# Designing a minibinder for a fungal phosphotransferase-like protein

A tryptophan, on a loop just past an isoleucine-rich strand, is the landmark of this site. It belongs to an aminoglycoside phosphotransferase domain-containing protein from Agaricomycetes, and the binder is a 74-residue miniprotein. All structures and binding effects here come from computation, not measurement.

Target sequence: MTPHQLSIIAEQLRQILAEMGQLRPKTLGSVTGGPYQNSFFPAHVLPAHAFSSYSEFVDLYRSMLLHVCTESYTEALLSHLPRNAPIRFAHADLLPRNIIVDGTKITGIIDWATAGFWPGYWEYCLMHNRDSSSPGWDQVLGLVFPGDRRQAEIDAVNHLVTIHFRDR

Starting binder: PADLRLLMIDFDRKSIVIEIDGDVYELRKDGTVFRLPDAEDIRDRRGMRRVTLSPELQREIDELPDLSYILSRL

Modelled complex:
């Protein structure tokens, strides 16, 4: 795919993300407004309700991290997250394999299993997943999100979603 | 409530594809509903049939304003 074709894809993706960003949900949780039902949380620590504030979301992660990490490591990792964030609709696995394209037209987005209402930086960070990096995808991301990468946030979020939390 | 999962947003058909209690449906922007066969690839729409959801199920879907918003923006 040429750089020009990638720019056409990028503009469509930017518009899709802008539409998703117009939703203003009141809680952090599933697309149905209930608690998260996705693979980011082990089943035994999955919260039983949606969160009404970003601080509750961070407190859950702090609690989980303290079971497997030192206090100093936990606070160092969480210090890379924004102190506050709005609640936004996110796919949370929005990578090339889940974006269906015909020529230069995005025709659909699949695999919404981790979708929900997440902190506003969640989608951005997960789209910058190192394992899905390619020259084409990196160009698309640079066009959709102009400016310097927020690398510390990217690394922290991608680390958080790969940590194996202790089984109860 | 029904166990509801979002499977796809289809920009060509202006629809969303959802799974409700193991059954797969396409909800189109124009209000029509189709039931998809048990196919491994939900992009394959062969054999889909137009259906009318039960009033109870339609009410459950209508009470999810974020899905209605998504559908309206397609």
């Amino acid at each position: 795919m040429t750089p020009h074709q990638l720019s056409i894809i990028a503009e469509q993706l930017r518009q899709i993300l802008a539409e998703m960003g117009q939703l203003r949900p009141k809680t952090l949780g599933s697309v149905t407004g209930g608690p998260y039902q996705n693979s980011f949380f082990p089943a035994h620590v999955l919260p039983a309700h949606a969160f009404s504030s970003y601080s509750e979301f961070v407190d859950l992660y702090r609690s989980m991290l303290l079971h497997v990490c030192t206090e100093s490591y936990t606070e160092a990792l969480l210090s890379h997250l924004p102190r506050n964030a709005p609640i936004r609709f996110a796919h949370a696995d929005l990578l090339p394999r889940n974006i269906i394209v015909d020529g230069t037209k995005i025709t659909g987005i699949i695999d919404w299993a981790t979708a929900g209402f997440w902190p506003g930086y969640w989608e951005y960070c997960l789209m910058h997943n190192r394992d899905s990096s390619s020259p084409g995808w990196d160009q698309v991301l640079g066009l959709v999100f102009p400016g310097d990468r927020r690398q510390a946030e990217i690394d922290a979020v991608n680390h958080l979603v790969t940590i194996h939390f202790r089984d109860r | 409530p029904a166990d509801l999962r979002l499977l796809m947003i289809d920009f060509d058909r202006k629809s969303i594809v959802i799974e409700i209690d193991g059954d797969v449906y396409e909800l189109r922007k124009d209000g029509t509903v189709f039931r998809l066969p048990d196919a491994e690839d939900i992009r394959d729409r062969r054999g889909m049939r137009r259906v009318t959801l039960s009033p109870e199920l339609q009410r459950e879907i209508d009470e999810l304003p974020d899905l209605s918003y998504i559908l309206s923006r397609l």

At the start, the binder's first strand pairs with the target's backbone at Thr107, Ile109 and Asp111, and rests side chains on the target's Ile110 and Trp112. The binder's second helix lies against the target's Glu19, Leu23, Phe89 and Phe117. Each design edits the running best and is compared with it.

## 1. Asp38Ser and Ile42Val

Do these edits compromise predicted recognition of the target? No, recognition improves, and both are carried forward.

Both sit in a binder loop. Position 38 has no steady target contact as aspartate or serine. Ile42 has none either, while the smaller Val42 just grazes the target's Ile110. Elsewhere, the binder's Leu4 settles against the target's Thr32. A small shift in how the binder sits may be responsible, but neither edit can be credited alone.

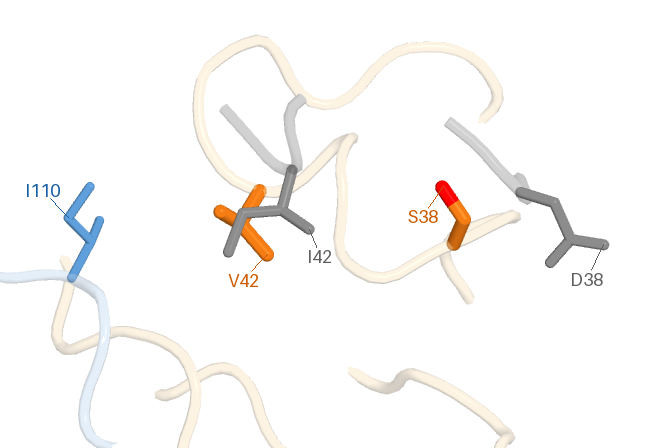
Ile42Val and Asp38Ser with the target's Ile110, showing old side chains in gray, new ones in orange and target residues in blue. These views use one predicted model apiece and draw its polar contacts as dashes; the text goes by what most predictions agree on, which may be fewer bonds.

## 2. Leu36Gly and Asp66Asn

Which direction does predicted binding move with this pair? Upward, so this design becomes the running best.

Position 36, in the binder's fourth strand, stays clear of the target. In the second helix, Asp66 lies against the target's Leu23 and Phe117. Asn66 gives up Leu23, keeps Phe117 and hydrogen-bonds to the backbone of the target's Val31. The binder's Val42 also now rests properly on the target's Ile110. Removing a charge from greasy surroundings plausibly helps, though the glycine's share cannot be separated out.

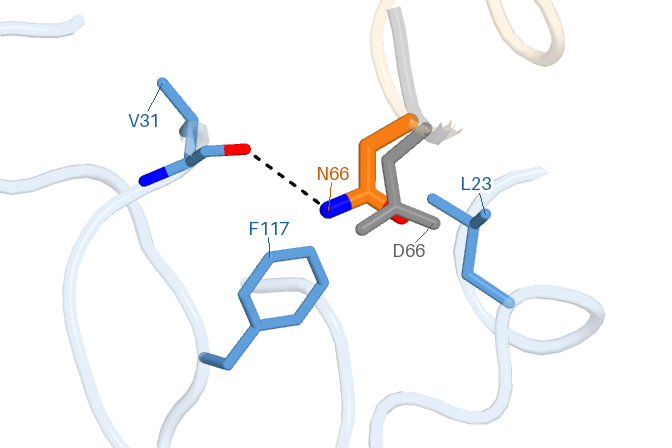
Asp66Asn beside the target's Leu23, Val31 and Phe117.

## 3. Asn66Ile

Would this edit be expected to tighten or loosen the grip on the target? Tighten it, and Ile66 is kept.

The binder loses asparagine's hydrogen bond, but isoleucine nestles among the target's Val31, Phe89 and Phe117. Nearby, the binder's Tyr69 trades its contact with the target's Gln22 for a hydrogen bond to the backbone of Glu19. As this edit comes alone, the gain belongs to it. The likely reason is that covering a hydrophobic patch with hydrocarbon is worth more here than the polar bond.

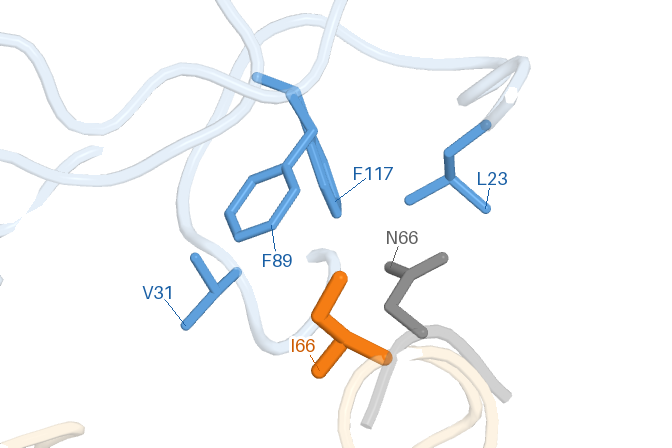
Asn66Ile among the target's Leu23, Val31, Phe89 and Phe117.

## 4. Gly47Leu and Pro65Val

Does this pair compromise recognition in the model? No, recognition is essentially unaffected, and the running best stands.

Neither binder position, 47 in a loop or 65 in the second helix, holds a contact with the target before or after. The binder's Tyr69 picks up a hydrogen bond to the backbone of the target's Leu23, without evident benefit. The new hydrophobic side chains seem to have no target surface to cover.

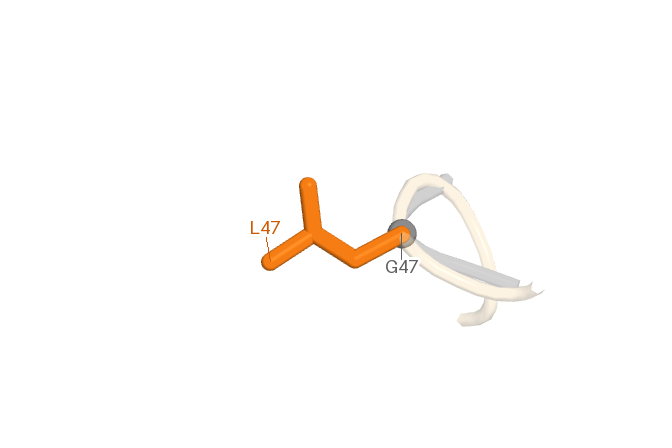
Gly47Leu, with no target residue close enough to draw.

## 5. Leu67Asp

Which way does computed binding move with this edit? Downward, and Leu67 stays.

This position in the binder's second helix makes no lasting target contact with either side chain. Contacts even appear elsewhere: the binder's Pro65 meets the target's Thr32 and Phe117, and the backbone of its Leu4 hydrogen-bonds to the target's Gln37. These changes do not explain the loss. Aspartate is a poor helix former and may unsettle the segment carrying the binder's Ile66 and Ile70.

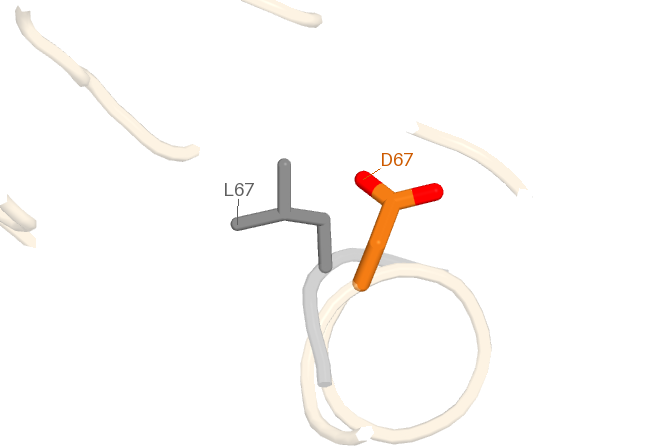
Leu67Asp, with no target residue near enough to show.

## 6. Leu4Phe and Leu6Asp

Would these edits tighten or loosen the modelled grip? Loosen it greatly, and both are dropped.

Both lie in the binder's first strand. Where Leu4 touches the target's Thr32, Phe4 lies on Val31 and Trp112 and forms backbone hydrogen bonds with Trp112 and Ala113. The binder's Leu7 also reaches that tryptophan. But Asp6 loses the hold Leu6 has on it, while the binder's Arg43 and Ile66 leave the target's Ile100 and Phe117, respectively. A charge replacing leucine beside an aromatic ring is the natural suspect, although the phenylalanine may share the blame.

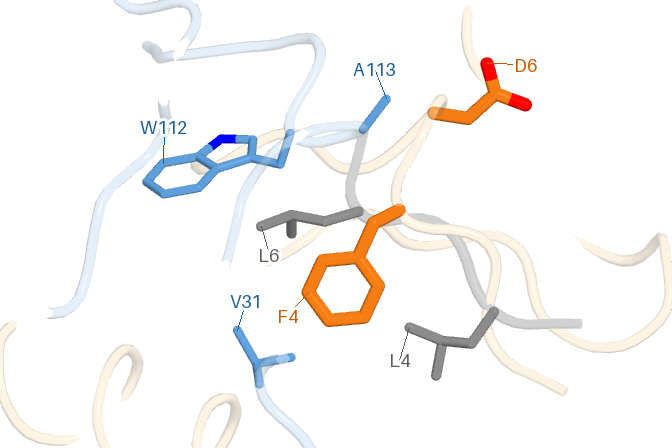
Leu4Phe and Leu6Asp near the target's Val31, Trp112 and Ala113, with the old binder laid onto the new pose.

## 7. Ser68Thr

Does this edit compromise predicted recognition? No, it stays about level, and the running best keeps its serine.

Position 68 of the binder's second helix engages the target in neither form. Threonine retains the hydroxyl and adds only a methyl group, a modest change that apparently goes unnoticed away from the interface.

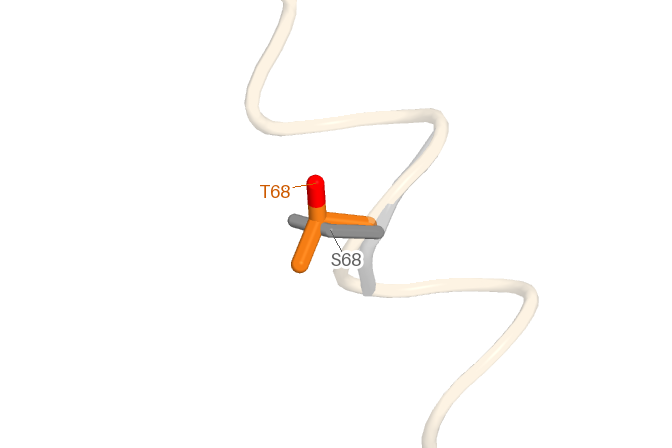
Ser68Thr, with no target residue within drawing range.

## 8. Leu4Arg

Where does modelled binding go with this edit? Nowhere; it stays about flat, and the edit is not adopted.

Near the start of the binder's first strand, Leu4 leans on the target's Thr32, whereas Arg4 only brushes it. The binder's Ile66 also slips off the target's Phe117. Since a long, charged side chain does about as well as leucine, position 4 is probably peripheral.

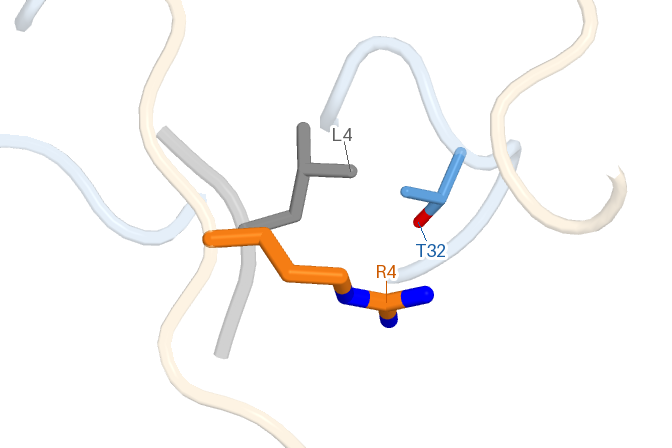
Leu4Arg next to the target's Thr32.

## 9. Ile66Leu and Arg73Asn

Would this pair tighten or loosen the predicted grip? Neither, likely, so the running best is unchanged.

In the binder's second helix, Leu66 covers the same target residues as isoleucine: Val31, Phe89 and Phe117. Further along, Arg73's salt bridge with the target's Glu19 gives way to a faint touch from Asn73. Unless the edits offset each other, the patch accepts either isomer and the salt bridge adds little, as is common for ion pairs exposed to water.

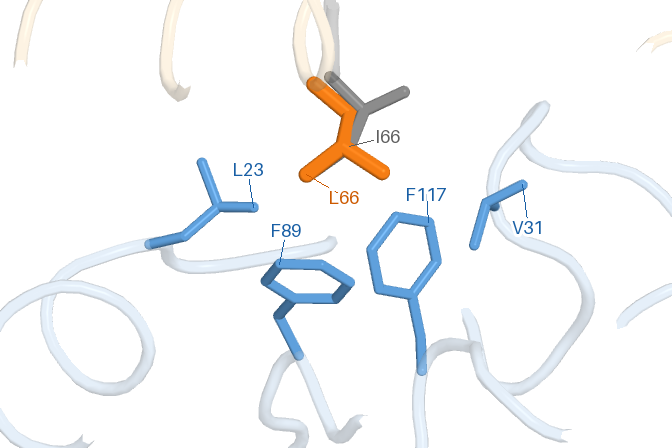
Ile66Leu with the target's Leu23, Val31, Phe89 and Phe117.

## 10. Leu7Val and Phe11Tyr

Is computed recognition compromised by these edits? No, it is much the same, and neither is retained.

The binder's position 7 hydrogen-bonds to the target's Asp111 backbone to backbone, which valine does as readily as leucine. In the following loop, Tyr11 reproduces Phe11's contacts with the target's Ile16 and Ile106 through Ile109, including the backbone bond to Thr107. The ring seems to be what matters, with room for a hydroxyl. New contacts from the binder's Leu6 to the target's Val31 and Phe89, and from its Ile66 to the target's Leu23, bring no net gain.

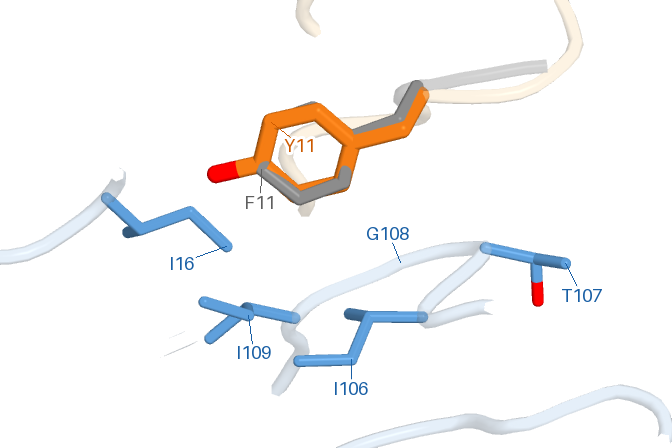
Phe11Tyr against the target's Ile16, Ile106, Thr107, Gly108 and Ile109.

## 11. Leu6Tyr and Met8Leu

Which direction does predicted binding take with this pair? Downward, and the running best remains.

In the binder's first strand, Leu8 keeps methionine's contact with the target's Ile110 and adds Gly108. Tyr6, however, finds no steady partner where Leu6 rests on the target's Trp112. The binder's Leu4 and Arg5 now meet the target's Trp112 and Ala113, respectively, while its Leu64 and Ile66 lose the target's Thr32 and Phe117. Tyrosine's polar tip may fit poorly and shift the pose, but the edits are not tested apart.

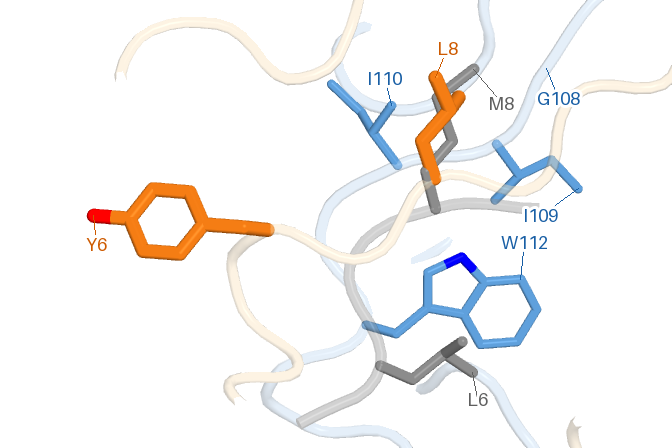
Met8Leu and Leu6Tyr alongside the target's Gly108, Ile109, Ile110 and Trp112.

## 12. Ile18Leu

Should this edit tighten or loosen the computed grip? Probably neither, and Ile18 remains.

Position 18, in the binder's second strand, has no regular contact with the target as either isomer. The binder's Ile66 again parts from the target's Phe117 at no clear cost, which suggests that this particular contact is easily made and broken.

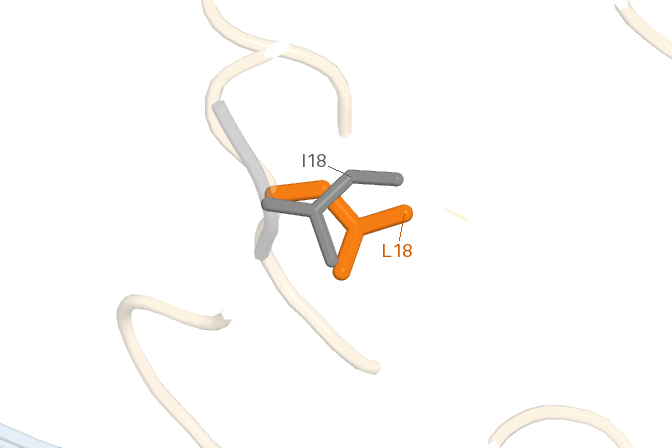
Ile18Leu, with no target residue close enough to appear.

## 13. Leu6Phe and Ile66Val

Do these edits compromise modelled recognition? No, it holds about steady, and they are not carried forward.

The binder's Phe6 lies on the target's Trp112 just as leucine does. Its Val66 keeps the target's Val31, Phe89 and Phe117 and adds Leu23. Both positions appear flexible about shape when the side chain stays nonpolar. Phenylalanine's fit also hints that tyrosine's trouble at position 6 lies in its hydroxyl, though the partner edits differ.

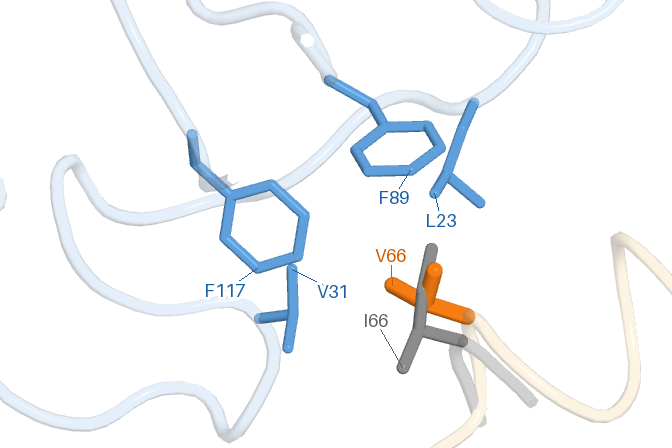
Ile66Val amid the target's Leu23, Val31, Phe89 and Phe117.

## 14. Leu6Gln

Which way does predicted binding move with this edit? Downward, so Leu6 is retained.

The binder's Gln6 still lies against the target's Trp112, though its Ile66 loses the target's Phe117. That loss also occurs in designs that fare no worse, so the likelier cause is a polar amide replacing hydrocarbon against the tryptophan. This lone edit agrees with the aspartate and tyrosine designs: position 6 seems to need a fully nonpolar side chain, and mere contact is not enough.

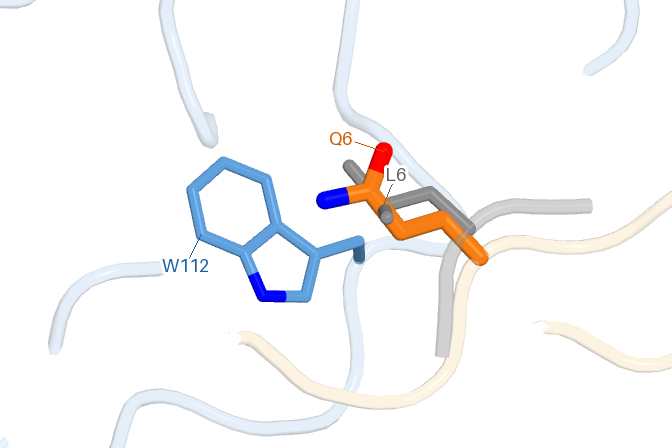
Leu6Gln beside the target's Trp112.

## 15. Asp10Gly and Val42Trp

Would this pair be predicted to tighten or loosen the grip? Loosen it, and both edits are set aside.

Position 10, in the binder's first strand, only skims the target's Thr107 and Gly108 in either form. In the binder's loop, Trp42 merely grazes the target's Ile110, on which Val42 sits, and neighboring Arg43 loses the target's Ile100. The bulky ring may displace the loop, or glycine may make the pairing strand too flexible; this design cannot distinguish the two.

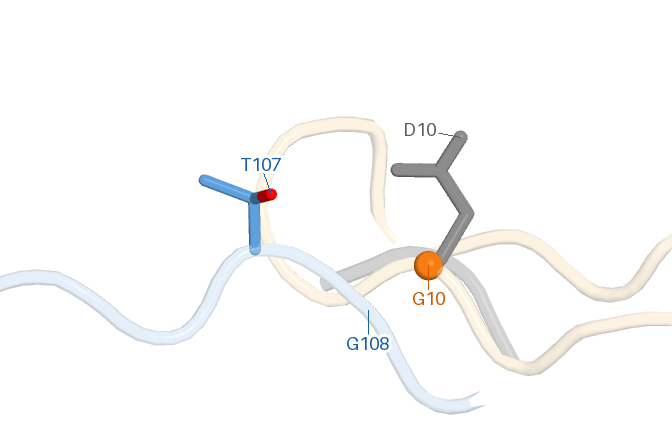
Asp10Gly near the target's Thr107 and Gly108.

## The best design

The best overall is design 3, carrying Leu36Gly, Asp38Ser, Ile42Val and Asp66Ile. It is predicted to bind far better than the starting design, with a confidently modelled interface.

Final binder: PADLRLLMIDFDRKSIVIEIDGDVYELRKDGTVFRGPSAEDVRDRRGMRRVTLSPELQREIDELPILSYILSRL

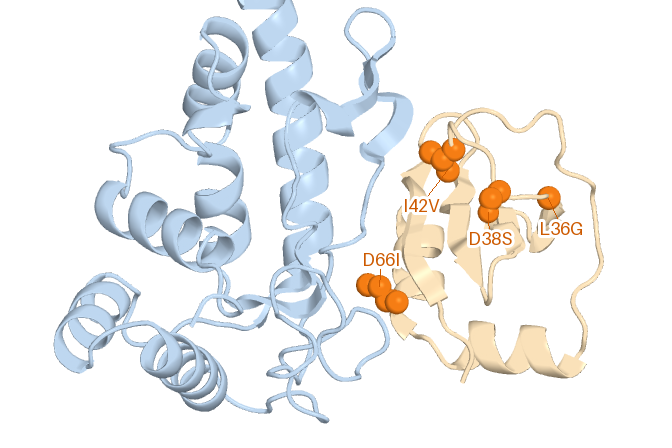
The final complex, with the target in pale blue, the binder in pale orange and side chains that differ from the start as orange spheres.

## What does this target want from a binder?

The predictions favor a paired strand backed by hydrophobic side chains. The backbone of binder residues 7, 9 and 11 bonds to the target's Asp111, Ile109 and Thr107. The binder's Leu6 and Ile9 cover the target's Trp112, with phenylalanine apparently acceptable at 6, and its Met8 and Val42 rest on the target's Ile110. An aromatic ring at binder position 11, phenylalanine or tyrosine, spans the target's Ile16 and Ile106 through Ile109. Beside it, the binder's Asp12 pairs with the target's Lys105, though no edit tests that salt bridge.

On the binder's helix, the predictions favor an aliphatic side chain at 66 against the target's Val31, Phe89 and Phe117. Isoleucine gives the clearest single gain, and leucine and valine look comparable. The binder's Tyr69 and Ile70 extend this face over the target's Leu23 and Phe89, while its Leu4 and Arg73 appear replaceable.

The predictions disfavor polar or charged side chains at binder positions 6 and 66, aspartate at 67, and the combination of glycine at 10 with tryptophan at 42.